Sequence variants of an antibody Fv against a DUF6083 domain-containing protein

Target, from the Streptomyces venezuelae DUF6083 domain-containing protein: MASVDGKDLWRTGQDESHPDTCPKCRLPWEPVPTDDHDWIMLEPDFSSPAHTVPPRQRWYLRQGWAVQDDSCPKPGQQCRIPHALACPDQELPDLWRWLTALRKDNLRKAQRLF

Starting Fv: VH: QVQLVQSGAEVKKPGASVKVSCKASGYTFTNYDISWVRQAPGQGLEWMGVIYKDGGTMYAQKLQGRVTMTTDTSTSTAYMELRSLRSDDTAVYYCAREDHLSADVWGQGTTVTVSS VL: DIQMTQSPSSLSASVGDRVTITCRASEDVKFFLSWYQQKPGKAPKLLIYAYYEPHTGVPSRFSGSGSGTDFTLTISSLQPEDFATYYCQQLKSPRTFGQGTKLEIK

Predicted complex (target, then binder):
């Protein structure tokens, strides 16, 4: 799981002051609390069939919490991914084919902010 | 040369089942998904489902319960079985290689005719 | 299911014309939008993926644009071999095709 700058990590409780945008690419991201009293920054409004996402990158929303689940997904099950995988300003190896297209699309969106 | 070669035409009666095969060559079969699409005479394309490279499936809601998609990785072959056939299942059935972005290679099509 | 609506359903144009075909999704499909060309009796061929990327070997007169729910396929200068039916497809969730646009020469 990719993460944002550790100085931007939110602590326990429902801290409403977390940033609304990625500090690297400035695109919106979706902060969601995890069950270990931390936060994950998800790619907003984006789901993929879980079978297309490597197991350790699969996130699910349950009762308002983000949960990472490595178990074999059911047919048609959707999951979320960390924004860091989709961030055009993160240096990541290309891990699977559609990820490259997502990052390229986000680069185009980010360039429109200037 | 990337290629998908499908089994031959079939004529079936209502209530029967059909199983269409799609043999892949020219690429690493387990690196891609296989989508199935049908086209009734004079009509548009209708997506039926996808079988992912890890064996998971997702089917069109209309066909849920009547369709089964499988693969045999030892022969690089995908299969689509449609059960409880009706006359409106008459169509050309295509397999296509998919990578979640697009279907970039298509089989030649298999005509399935359902008539009494 | 995400519904894809193409417009127009058919159109006549002359060689050399600029042609646009539109596709609207009932909800945001992100970049999971592809365009296909199909000639009678043949399997479809991929033209554009990720709404704007041309597939390998596709002539430069074909381009895709749009965002989210509204997408356009453009043929900048129509050629005789472009007479075909064109389909959009979303691949975000259970895939769906538009109903198709038949392009005929005047």
């Amino acid at each position: 799981m990719a993460s944002v700058d550790g100085k931007d990590l939110w602590r326990t409780g429902q801290d409403e002051s977390h940033p609304d945008t990625c500090p690297k690419c400035r695109l919106p991201w979706e902060p969601v609390p995890t069950d270990d009293h931390d936060w994950i920054m998800l790619e907003p409004d984006f789901s993929s069939p879980a079978h297309t996402v490597p197991p350790r990158q699969r996130w699910y929303l349950r009762q308002g919490w983000a949960v990472q689940d490595d178990s074999c997904p059911k047919p048609g099950q959707q999951c979320r991914i960390p924004h860091a995988l989709a961030c055009p300003d993160q240096e990541l190896p290309d891990l699977w084919r559609w990820l490259t297209a997502l990052r390229k699309d986000n680069l185009r969106k980010a360039q429109r902010l200037f | 040369q990337v290629q998908l070669v499908q089994s031959g035409a079939e004529v079936k009666k209502p209530g029967a089942s059909v199983k269409v095969s799609c043999k892949a060559s020219g690429y690493t079969f387990t690196n891609y998904d296989i989508s199935w699409v049908r086209q009734a005479p004079g009509q548009g394309l209708e997506w039926m489902g996808v079988i992912y490279k890890d064996g998971g499936t997702m089917y069109a809601q209309k066909l849920q319960g009547r369709v089964t998609m499988t693969t045999d990785t030892s022969t690089s072959t995908a299969y689509m079985e449609l059960r409880s056939l009706r006359s409106d299942d008459t169509a050309v059935y295509y397999c296509a290689r998919e990578d979640h972005l697009s279907a970039d290679v298509w089989g030649q099509g298999t005509t399935v005719t359902v008539s009494s | 299911d995400i519904q894809m609506t193409q417009s127009p359903s058919s159109l006549s144009a002359s060689v050399g014309d600029r042609v646009t075909i539109t596709c609207r999704a009932s909800e945001d499909v992100k970049f999971f939008l592809s365009w296909y060309q199909q000639k009678p009796g043949k399997a479809p061929k991929l033209l554009i993926y990720a709404y704007y990327e041309p597939h390998t070997g596709v002539p430069s007169r074909f381009s895709g644009s749009g965002s989210g729910t509204d997408f356009t396929l453009t043929i900048s200068s129509l050629q005789p071999e472009d007479f075909a039916t064109y389909y959009c497809q979303q691949l975000k969730s259970p895939r769906t095709f538009g109903q198709g646009t038949k392009l005929e020469i005047k």

Binder residues are marked HC (heavy chain) or LC (light chain), and unmarked residues belong to the target. Numbering is sequential along each chain and follows no antibody scheme. All structures and binding effects are computed, and remain to be confirmed by experiment.

The site combines loop residues (Asp45, Phe46, Ser48, Pro49) with helical ones (His51, Trp98, Ala101, Leu102, Lys104, Asp105). Initially, the HC sits around Pro49, His51 and Trp98, while the LC covers Phe46, Leu102 and the charged residues. Each variant is built on the best design so far, called the reference.

(1) LC Tyr52, in CDR-L2 against Lys104 and Arg108, is changed to Phe. Binding rises, per the model, and the edit is kept. The ring retains both neighbours and adds Asp105, suggesting that this position needs packing more than a hydroxyl.

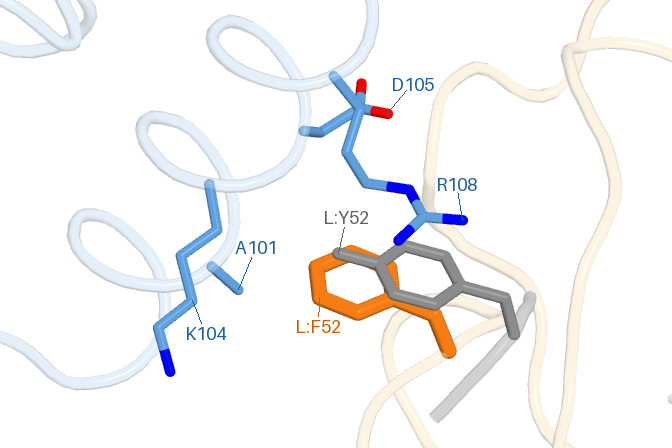
LC Tyr52 to Phe beside Lys104, Asp105 and Arg108, with the old side chain gray, the new one orange and target residues blue. Throughout, dashed lines are the polar contacts of just the one model drawn; the discussion ignores those that don't recur across predictions.

(2) LC Tyr51, which hydrogen-bonds to Asp105 and Arg108, becomes Phe. The change hurts predicted binding and is dropped. The ring only rests on Arg108, and neighbouring LC Phe52 loses Lys104 and Asp105. In this setting, the hydroxyl seems to help hold CDR-L2 against the target.

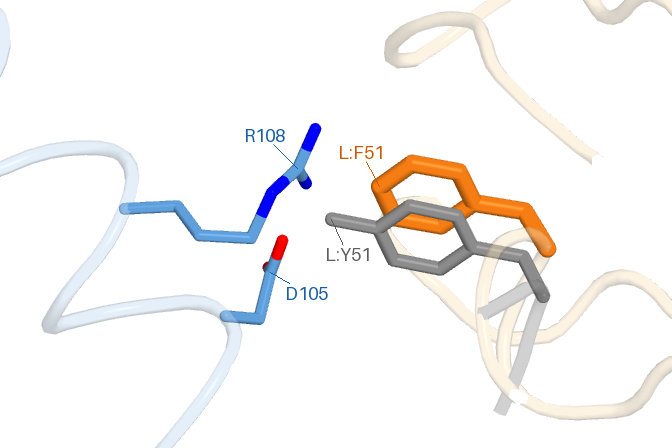
LC Tyr51 to Phe, with Asp105 and Arg108.

(3) The edit is LC Lys30 to Ile, in CDR-L1, where the lysine forms a salt bridge with Asp45 and hydrogen-bonds to its backbone. Introduced into the reference, it produces a large loss in computed binding and is discarded. No reliable pose emerges, leaving the cause uncertain; a β-branched side chain may fit this loop poorly.

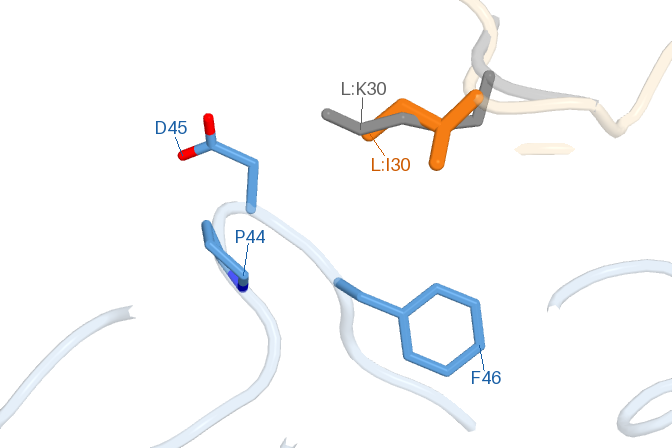
LC Lys30 to Ile, with Pro44, Asp45 and Phe46.

(4) This variant combines HC Lys53 to Tyr, HC His100 to Ser and LC Tyr49 to Glu. The lysine touches His51, the histidine meets Ser48, Thr52 and Trp98, and the framework tyrosine hydrogen-bonds to Arg97. The variant is the weaker predicted binder, so the reference stands. It docks differently: HC Tyr53 lies on Arg108, LC Glu49 pairs with Lys104, and HC Ser100 only grazes the target. No single edit can be blamed.

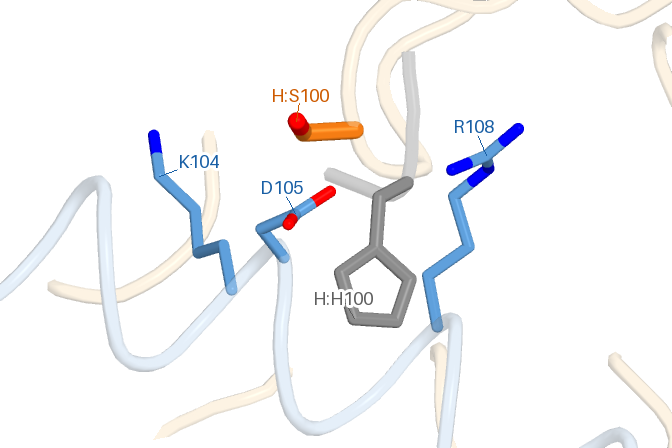
HC His100 to Ser near Lys104, Asp105 and Arg108, with the old binder overlaid on the new pose.

(5) The edits are HC Tyr52 to Asn, HC Gly56 to Ala and LC Tyr49 to Lys. HC Tyr52 rests on Pro49 and His51, HC Gly56 brushes Pro75 and Gly76, and LC Tyr49 engages Arg97. Carrying these edits, the Fv is expected to bind far more weakly, and none is kept. Its placement is too uncertain for contacts to explain the loss, though removing two aromatic rings may contribute.

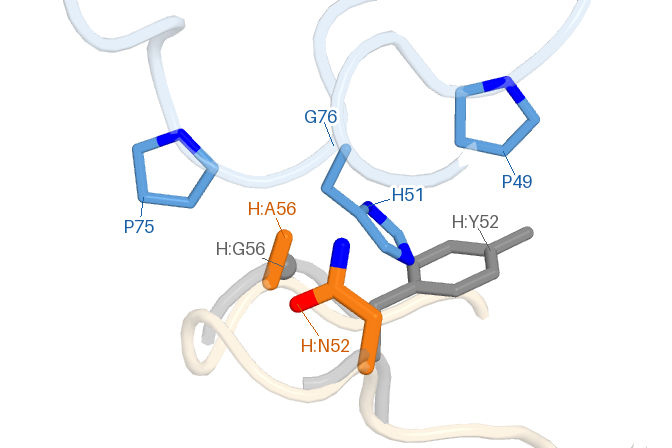
HC Tyr52 to Asn and HC Gly56 to Ala, overlaid on the reference pose near Pro49, His51, Pro75 and Gly76.

(6) HC Tyr52 to Phe and HC Gly56 to Asn, at those same CDR-H2 contacts, accompany LC Tyr51 to Asp, which replaces the partner of Asp105 and Arg108. Modelled binding drops, and the reference stays. The pose shifts, with HC Phe52 retaining His51 and HC Asn56 skimming Cys72 and Pro73. LC Asp51 has no lasting contact, plausibly because Asp105 repels it.

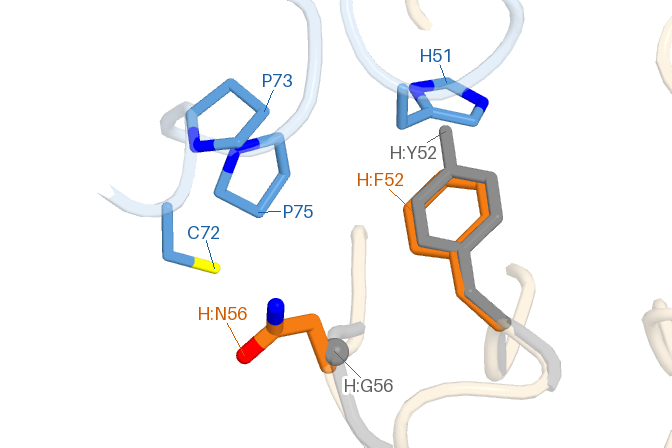
HC Tyr52 to Phe and HC Gly56 to Asn near His51, Cys72, Pro73 and Pro75, with the old binder overlaid on the new pose.

(7) LC Lys92, a CDR-L3 residue without a stable target contact, becomes Ser. The change helps predicted binding and is carried forward. The serine also lacks a partner, while LC Lys30 moves its packing from Asp45 to Phe46. These contacts do not clearly explain the gain.

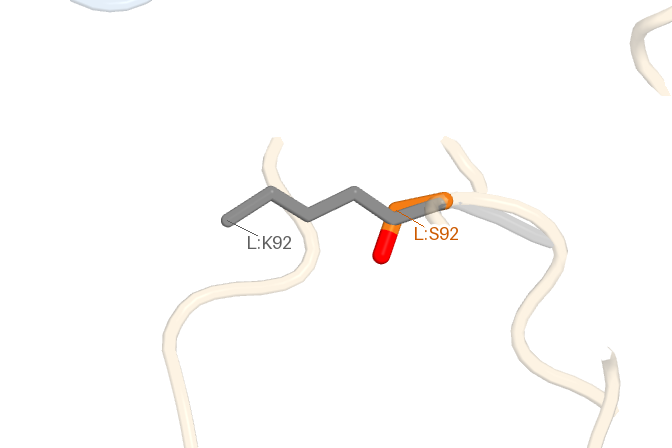
LC Lys92 to Ser, with no target residue near enough to draw.

(8) The edits are HC Tyr52 to Trp, LC Phe31 to Tyr and LC Phe32 to Leu. HC Tyr52 touches His51, both LC rings touch Phe46, and LC Phe31 also covers Ala101, Leu102 and Asp105. Together they produce a loss in computed binding and are set aside. HC Trp52 and LC Tyr31 broaden their contacts, but LC Leu32 disengages, which may outweigh the added packing.

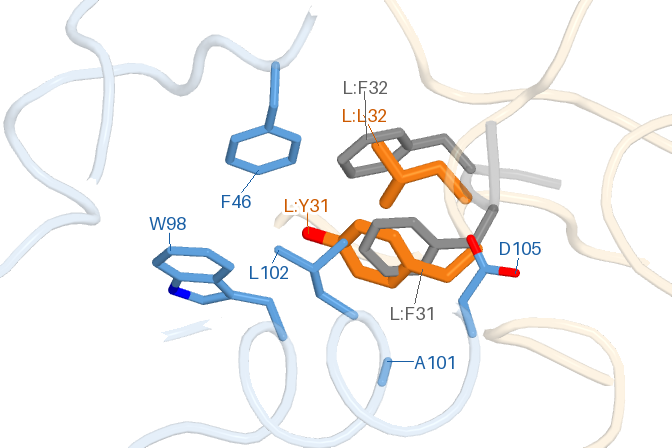
LC Phe31 to Tyr and LC Phe32 to Leu, with Phe46, Trp98, Ala101, Leu102 and Asp105.

(9) This variant carries HC Met58 to Leu, HC Leu101 to Val and LC Phe31 to Ile. The methionine has no persistent partner, the leucine lies on Trp98, and the phenylalanine spans Phe46, Ala101, Leu102 and Asp105. The variant is the stronger predicted binder and becomes the reference. HC Leu58 stays free, HC Val101 keeps Trp98, and LC Ile31 gives up only Phe46. Arg97 now hydrogen-bonds to HC Ser102 instead of LC Tyr49. Smaller hydrophobic side chains may seat better against the helix, but their contributions are not separated.

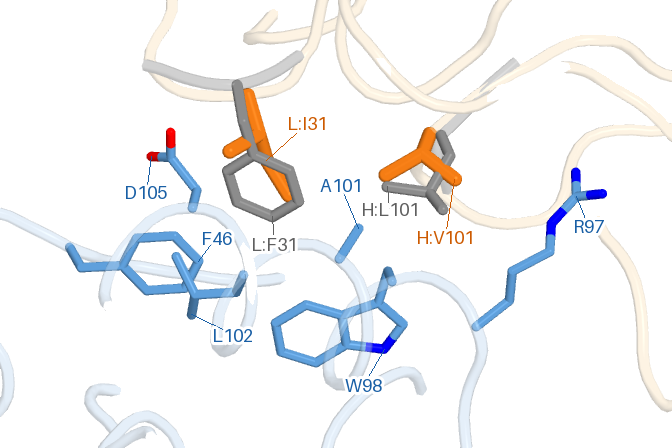
LC Phe31 to Ile and HC Leu101 to Val, with Phe46, Arg97, Trp98, Ala101, Leu102 and Asp105.

(10) HC His100, in CDR-H3, hydrogen-bonds to Ser48 and lies against Thr52 and Trp98. Carrying Asp here, the Fv is expected to be a much weaker binder, and the reference is retained. The packing survives, but the Ser48 bond does not. With the loop otherwise unchanged, the carboxylate may be shielded from water without gaining a polar partner.

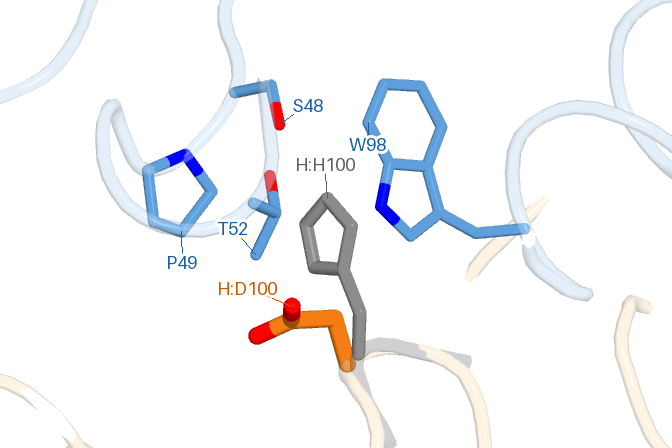
HC His100 to Asp, with Ser48, Pro49, Thr52 and Trp98.

(11) HC Asp54 to Leu and HC Gly56 to Phe are tried with LC Tyr51 to Asp. HC Asp54 touches His51 and Pro75 and hydrogen-bonds to the Gly76 backbone, HC Gly56 brushes the same loop, and LC Tyr51 bonds to Asp105 and Arg108. Binding drops sharply, per the model, and the edits are discarded. HC Phe56 reaches Cys72, Pro73 and Pro75, but HC Leu54 keeps only His51 and LC Asp51 loses contact. The new packing apparently cannot repay the lost hydrogen bonds.

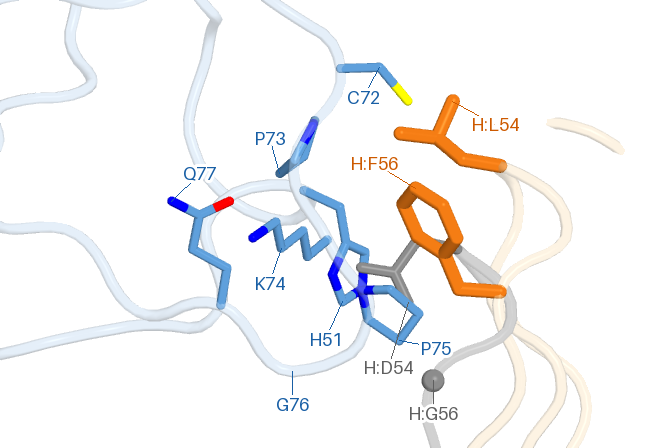
HC Asp54 to Leu and HC Gly56 to Phe, with His51 and Cys72 through Gln77.

(12) LC Lys30, which now touches Asp45 and Phe46 and bonds to the Asp45 backbone, becomes Phe. The change is roughly neutral for predicted binding and is not adopted. The ring lies on Phe46, and LC Phe32 gains Trp98, so aromatic packing may offset the missing polar contact.

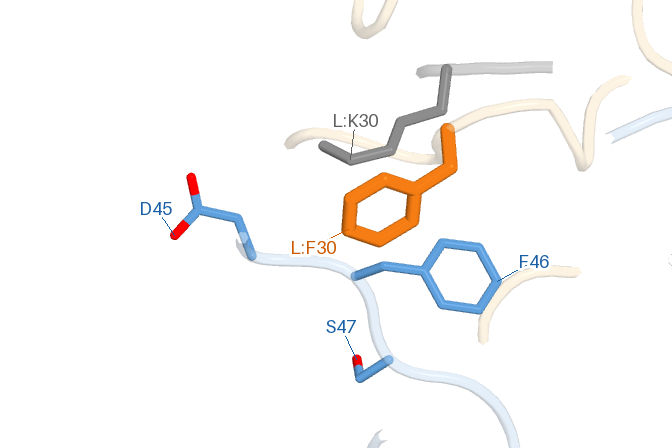
LC Lys30 to Phe, with Asp45, Phe46 and Ser47.

(13) HC Asn31 to Asp alters a CDR-H1 residue with no sustained target contact. It produces essentially no net change in computed binding, and the reference stands. The aspartate is equally unengaged, which probably explains the tolerance.

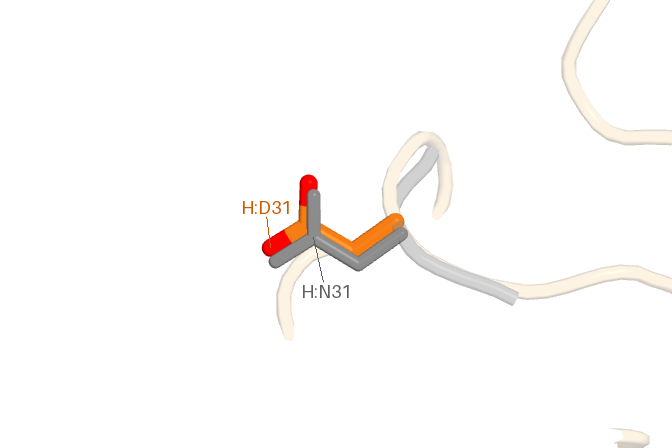
HC Asn31 to Asp, with no target residue near enough to draw.

(14) This variant combines HC His100 to Asp, HC Ser102 to Gly and LC Tyr51 to Phe. The histidine hydrogen-bonds to Ser48, the serine to Arg97, and the tyrosine to Asp105 and Arg108. The variant is by far the stronger predicted binder and becomes the reference. HC Asp100 nestles against Thr52, Trp96, Arg97 and Trp98, hydrogen-bonding to the backbone of the last two. HC Gly102 makes no stable contact, and LC Phe51 rests on Asp105. The Asp and Phe edits are each unfavourable alone in earlier variants, so glycine may give CDR-H3 the room or flexibility to satisfy the carboxylate, although it is never tested separately.

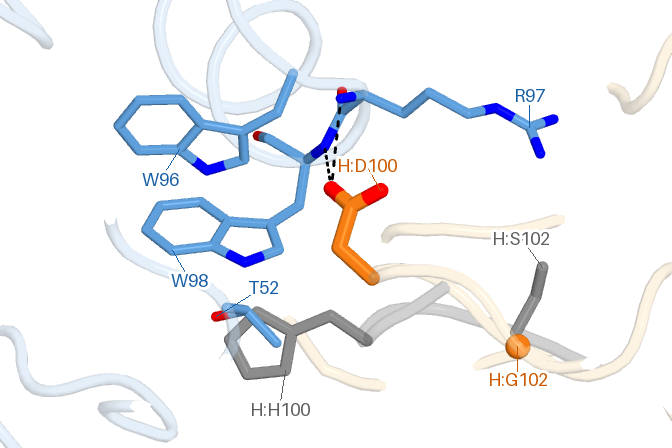
HC His100 to Asp and HC Ser102 to Gly near Thr52, Trp96, Arg97 and Trp98, with the old binder overlaid on the new pose.

(15) LC Phe32, now against Phe46, Ser48, Pro49 and Trp98, becomes Leu. Carrying this edit, the Fv is expected to bind far more weakly, and the reference stays. Leucine keeps every partner except Phe46, which suggests that the contact between the two rings matters.

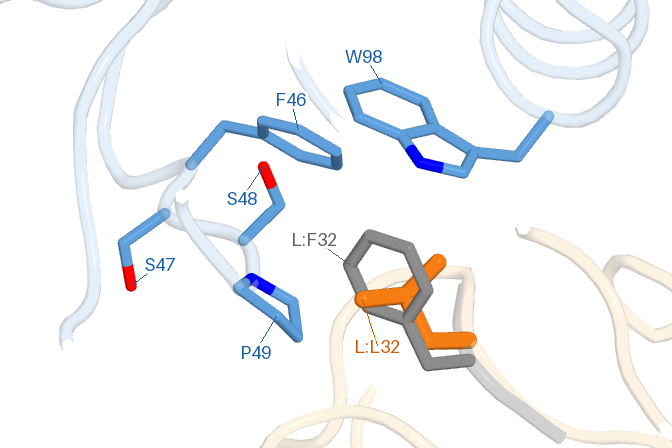
LC Phe32 to Leu, with Phe46, Ser48, Pro49 and Trp98.

The best design overall is variant 14: VH: QVQLVQSGAEVKKPGASVKVSCKASGYTFTNYDISWVRQAPGQGLEWMGVIYKDGGTLYAQKLQGRVTMTTDTSTSTAYMELRSLRSDDTAVYYCAREDDVGADVWGQGTTVTVSS VL: DIQMTQSPSSLSASVGDRVTITCRASEDVKIFLSWYQQKPGKAPKLLIYAFFEPHTGVPSRFSGSGSGTDFTLTISSLQPEDFATYYCQQLSSPRTFGQGTKLEIK

It carries HC Met58 to Leu, His100 to Asp, Leu101 to Val and Ser102 to Gly, plus LC Phe31 to Ile, Tyr51 to Phe, Tyr52 to Phe and Lys92 to Ser. It is predicted to bind far better than the starting Fv, through a confidently modelled interface.

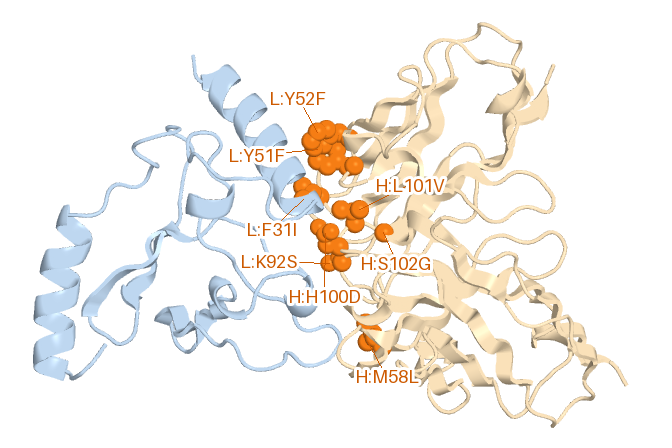
The final complex, with the target pale blue, the binder pale orange and side chains that differ from the start as orange spheres.

Against this target, the predictions favor a hydrophobic centre over Phe46, Trp98 and Leu102, with an aromatic ring at LC 32 and compact aliphatic side chains at LC 31 and HC 101. They favor Asp at HC 100, bonded to the backbone of Arg97 and Trp98, but only as tested alongside HC Gly102 and LC Phe51. Around this centre, LC Phe52 covers the helix near Lys104, HC Tyr52 covers His51 and Pro75, and opposite charges pair up: LC Lys30 with Asp45, LC Glu53 with Lys104, and HC Asp99 with Arg97. The predictions disfavor Leu at LC 32, Ile at LC 30 (where Phe is tolerated) and Asp at HC 100 on its own. Asp at LC 51 and replacements of HC Tyr52 also look best avoided, although that evidence comes only from combined edits.